Interviewer: How does a nanobody grip a helical surface where greasy side chains lie among asparagines and glutamates? It has to cover the former without stranding the latter. Our target is a coil-containing protein from an unclassified Caudoviricetes virus.

Target sequence: MTKLYRSHKLALATPMNRIDYNIYRGWELPSNENGSDEGYLVEYLDSGEPNHPEHKGYISWSPKGVFDSGHSEEREDLKGRLIKESECLEDKINNLGIMLNKGKPDFIDTKHWELMVNQHVYMFSYHEILIKRIKLLS

Starting nanobody: QVQLVETGGGLVQPGGSLKLSCAASGSSISDDIVGWYRQAPGKQRELVATMFSGGTIYSEDSVKGRFTISRDNAKNTVYLQMNSLKPEDTAVYYCNAGRYGYGPRQYWGQGTQVTVSS

Designer: Every structure here is a computational estimate, as is every gain, loss or lack of change; nothing is measured. Numbering runs sequentially along each chain, not by an antibody scheme, and mutations are always in the binder.

Interviewer: The first step is F52G+S53A+G103A. In CDR2, F52 rests on target L100 and S53 hydrogen-bonds to target N101, while G103 in CDR3 grazes target E90. How would this change the interaction?

Designer: It would weaken it greatly, by prediction, leaving no reliable bound arrangement. Stripping away the ring at 52 may remove an anchor, though its effect isn't isolated. The start remains the working design.

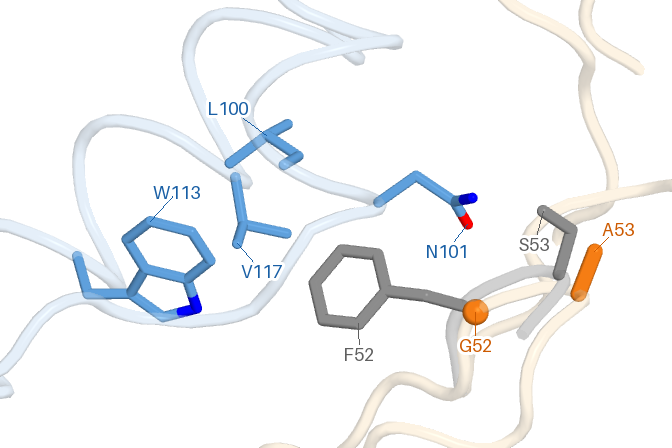
F52G and S53A overlaid on the earlier pose near target L100, N101, W113 and V117, with old side chains gray, new ones orange and target residues blue. Only one of the repeated predictions is pictured each time, with dashes for its possible hydrogen bonds; the description keeps to bonds found in a majority of the models.

Interviewer: R105 in CDR3 just reaches target F124. Does R105W strengthen binding?

Designer: No, predicted binding gets weaker. The tryptophan lies against F124, but the binder shifts, and its Y58 leaves target W113. Accommodating the ring may cost more elsewhere than it gains locally.

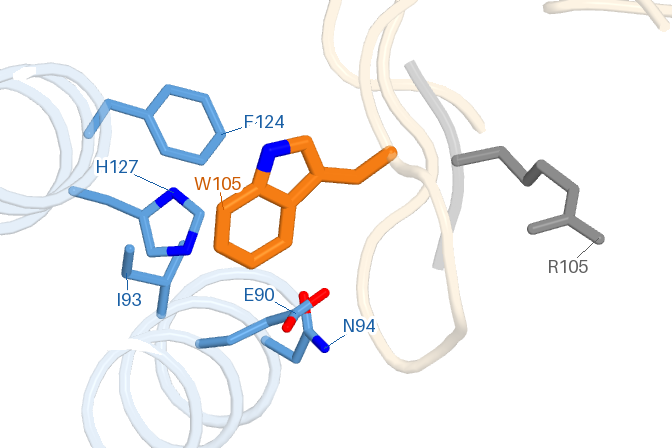
R105W, with the old binder overlaid on the new pose, near target I93, F124 and H127.

Interviewer: F52 meets target L100, and P104 in CDR3 nestles against target E90, I93, F124 and H127. In which direction does F52I+P104S push binding?

Designer: Sharply downward in the prediction, with no dependable placement. Small, polar serine probably covers that patch poorly, but losing the aromatic ring could also matter.

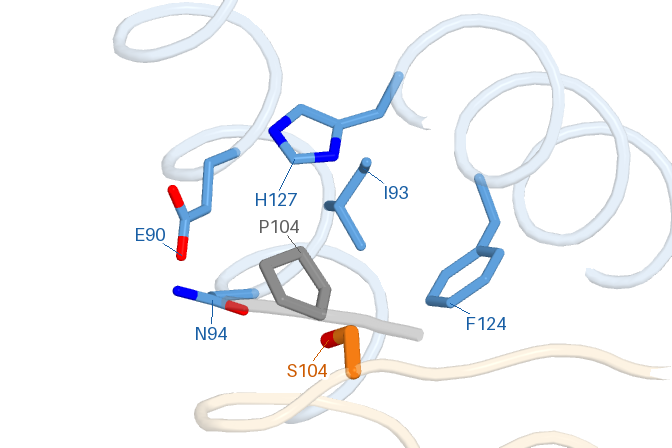
P104S beside target E90, I93, F124 and H127.

Interviewer: In CDR3, N96 brushes target V121 and R99 brushes target F124. Y100 lies along target N94, G97 and I98, hydrogen-bonding to the G97 backbone. What would you expect from N96E+R99D+Y100H, if anything?

Designer: Probably much weaker binding. No convincing complex emerges. Two new carboxylates near hydrophobic residues may be costly to pull out of water.

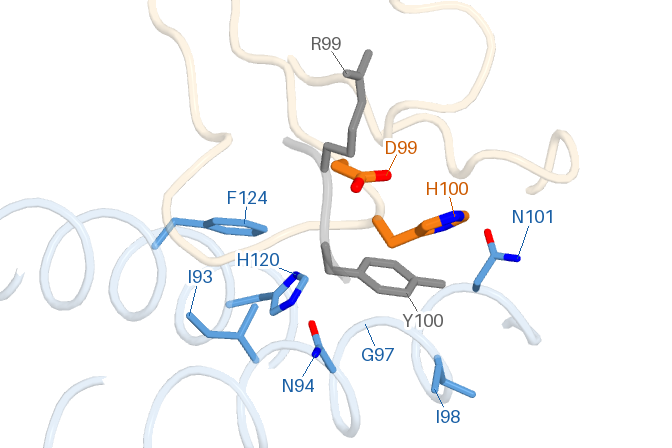
Y100H and R99D overlaid on the earlier pose near target N94, G97, I98 and F124.

Interviewer: F52 still contacts target L100, and the G54 backbone hydrogen-bonds to target N101. Does F52Y+G54S improve binding, or is it a liability?

Designer: It improves predicted binding and becomes the working design. Y52 contacts target L100, N101 and H120, hydrogen-bonding to the histidine. S54 bonds to the target backbone at L100 and N101. The binder shifts, bringing its T56 onto target W113 while its Y58 loses a bond to target E114. The added hydroxyls plausibly satisfy polar groups while the ring keeps the leucine covered, though neither mutation earns sole credit.

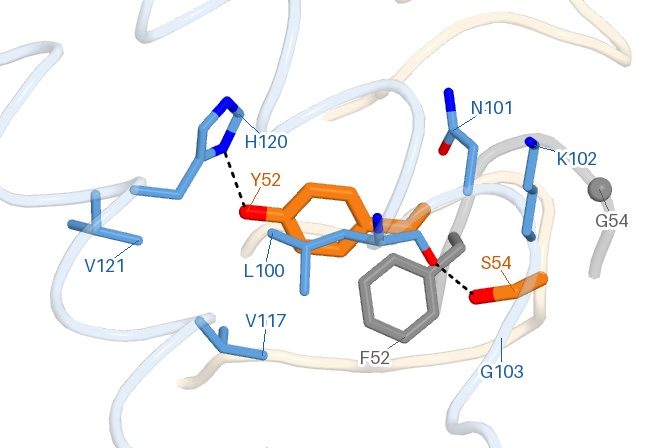
F52Y and G54S near target L100, N101 and H120.

Interviewer: S53 hydrogen-bonds to target N101 through both backbone and side chain. How would S53Y change the interaction?

Designer: It would weaken it severely, as modelled. The backbone bond survives and the ring leans on N101, but the side-chain bond goes. Tyrosine may simply be too bulky here.

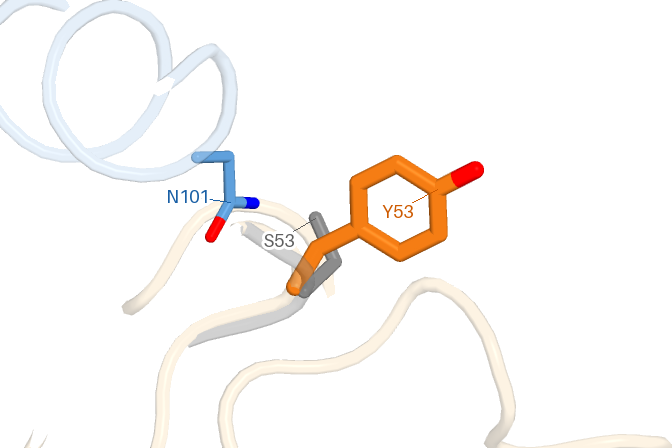
S53Y beside target N101.

Interviewer: S53 holds target N101, Y100 now only skims target G97, and P104 sits on target E90 and F124. Does S53A+Y100V+P104V strengthen binding?

Designer: Yes, predicted binding strengthens, and all three carry forward. A53 fits against target N101 and keeps its backbone bond, so the serine hydroxyl appears dispensable. V100 meets target I98, V104 extends the contact to target I93 and H127, and binder D31 gains a backbone bond to N101. Compact nonpolar side chains may sit more snugly on these helices.

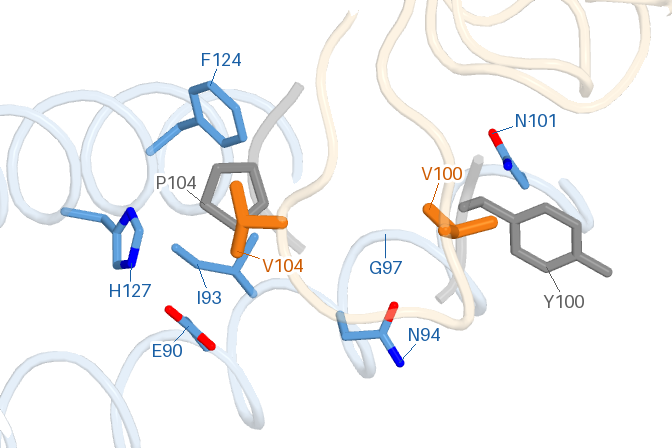
Y100V and P104V near target E90, I93, G97, F124 and H127.

Interviewer: Y52 touches target L100, V117 and H120, bonding to the last, and V100 touches target I98. In which direction does Y52P+V100I push binding?

Designer: Downward, by prediction. I100 also reaches target N94 and G97, but P52 loses H120, and binder S54 loses its backbone bond to target N101. The CDR2 losses probably outweigh the added packing.

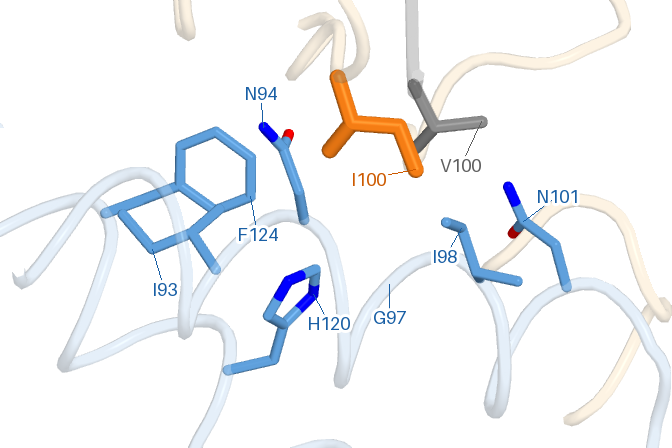
V100I near target N94, G97 and I98.

Interviewer: Y58 in CDR2 covers target V117 and V121, and Q106 in CDR3 rests on target F124. What would you expect Y58S+Q106H to do?

Designer: Probably weaken binding. H106 keeps the F124 contact, but S58 hardly reaches the valines. Uncovering that hydrophobic patch seems the likelier cause.

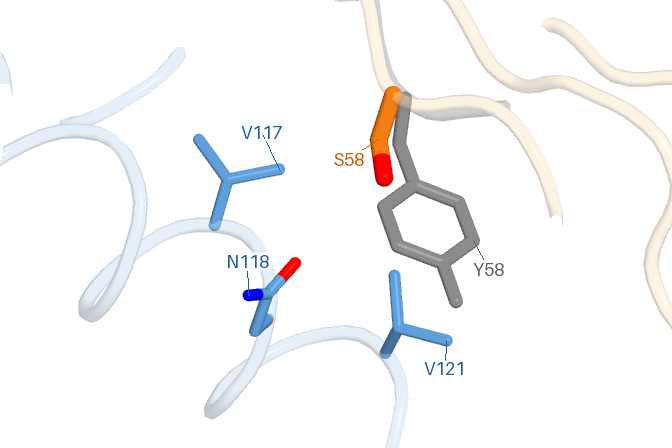
Y58S near target V117, N118 and V121.

Interviewer: D31 in CDR1 bonds through its backbone to target N101, Y52 holds target L100, V117 and H120, and G101 in CDR3 grazes target N94. Is D31V+Y52L+G101W an improvement or a liability?

Designer: A serious predicted liability, with no trustworthy docking. Leucine cannot make tyrosine's hydrogen bond, and tryptophan may crowd the loop, but the causes can't be separated.

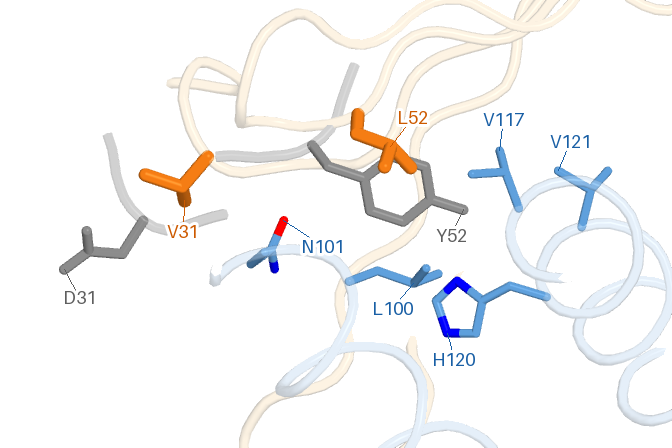
Y52L and D31V near target L100, N101, V117 and H120.

Interviewer: G98 in CDR3 has no consistent target contact. How would G98A change the interaction?

Designer: It is predicted to strengthen it, so A98 joins the working design. The new methyl meets target F124. Binder V100 and V104 gain contact with target N94, though V104 leaves target H127, and framework R45 forms a salt bridge with target E128. Alanine probably fills a small gap and may steady the loop.

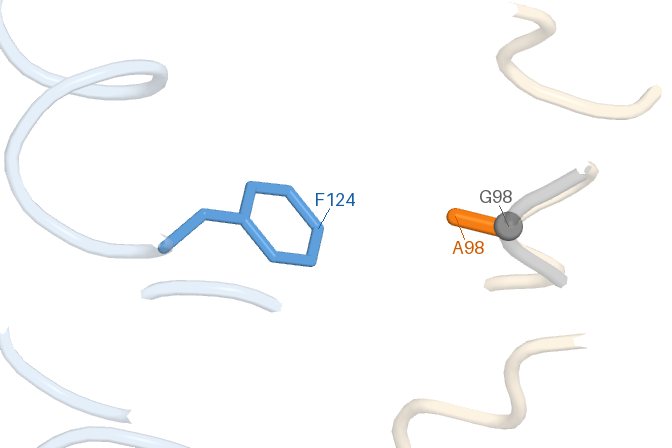
G98A beside target F124.

Interviewer: I33 in CDR1 lightly touches target G97, N101 and H120. Y58 covers target V117 and V121, and the binder's G103 backbone bonds to target N94. Does I33T+Y58F+G103A strengthen binding?

Designer: No, computed binding gets far weaker. T33 bonds to N101 and F58 retains both valines, but A103 loses the N94 bond. Binder D31 loses its N101 bond too, and the salt bridge goes. These scattered losses suggest a disturbed fit, with no single culprit established.

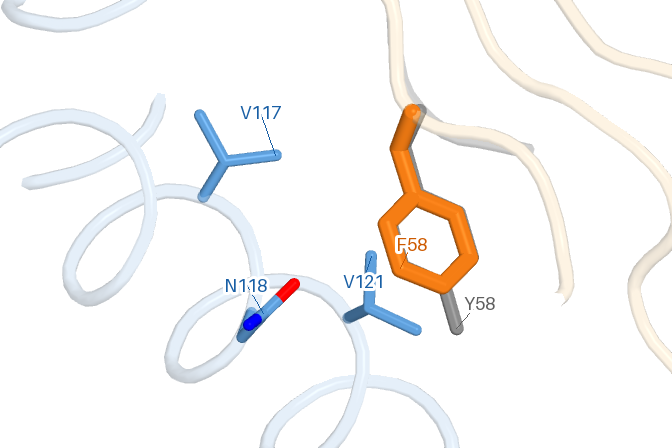
Y58F near target V117, N118 and V121.

Interviewer: Given that backbone bond to target N94, in which direction does G103F alone push binding?

Designer: Nowhere much; the prediction stays put, as does the working design. F103 reaches target K56, and the binder's V104 backbone takes over bonding to N94, perhaps compensating. So glycine doesn't appear essential here.

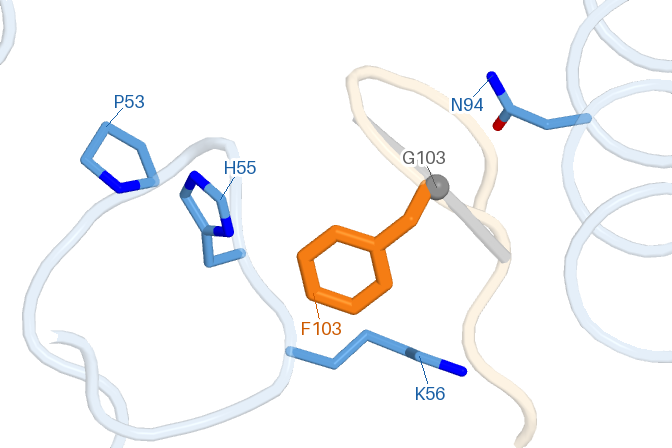
G103F, with the old binder overlaid on the new pose, near target P53, H55, K56 and N94.

Interviewer: S28 in CDR1 makes no lasting contact, and Y102 in CDR3 only brushes target N94. What would you expect from S28T+Y102D?

Designer: Probably nothing, and the pair isn't kept. T28 stays out of steady contact and D102 remains marginal, so both seem peripheral.

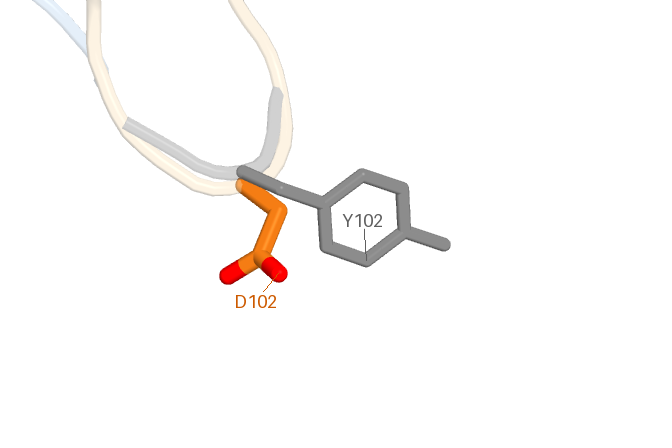
Y102D, with no target residue close enough to draw.

Interviewer: V104 sits against target E90, I93, N94 and F124. Does V104L improve binding, or is it a liability?

Designer: Neither; it's predicted to be about neutral, and valine stays. Leucine keeps I93 and F124 while giving up E90 and N94, suggesting that the hydrophobic pair matters most.

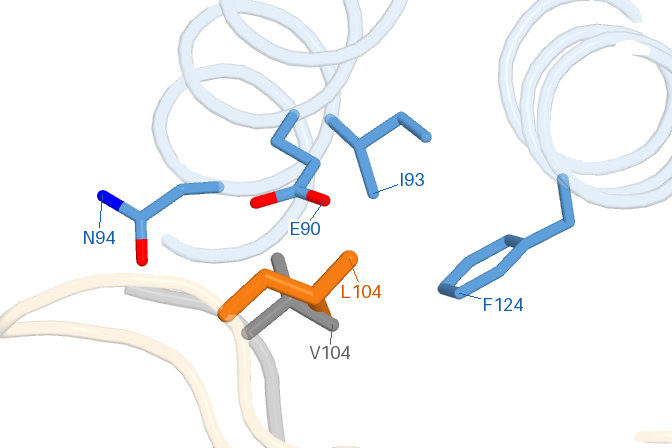
V104L near target E90, I93, N94 and F124.

Interviewer: Which design comes out best overall?

Designer: The one carrying F52Y+S53A+G54S+G98A+Y100V+P104V. It is predicted to bind far better than the start, with a confidently modelled interface.

Final sequence: QVQLVETGGGLVQPGGSLKLSCAASGSSISDDIVGWYRQAPGKQRELVATMYASGTIYSEDSVKGRFTISRDNAKNTVYLQMNSLKPEDTAVYYCNAARVGYGVRQYWGQGTQVTVSS

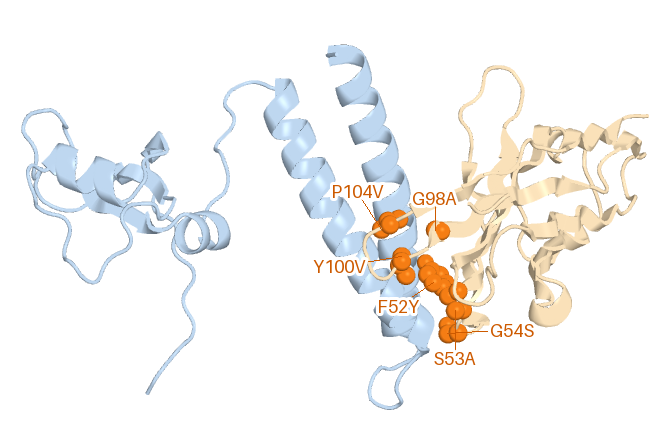
The whole final complex, with the target pale blue, the binder pale orange and side chains that differ from the start as orange spheres.

Interviewer: What does this target want from a binder?

Designer: The predictions favor covering its hydrophobic patches while offering backbone hydrogen bonds to its N94 and N101. In CDR2, that means tyrosine at 52 for target L100 and H120, small residues at 53 and 54 around target N101, T56 against target W113, and a ring at 58 over target V117 and V121.

In CDR3, they favor compact nonpolar side chains: alanine at 98 against target F124, valine at 100 along target I98, and valine or leucine at 104 on target I93 and F124. Framework R45 adds a charge partner for target E128.

They argue against large rings at binder 53 and 105. Less certainly, because those mutations come in groups, they also discourage removing the rings at 52 and 58, or placing acids at 96 and 99 or serine at 104, close to the target's hydrophobic surface.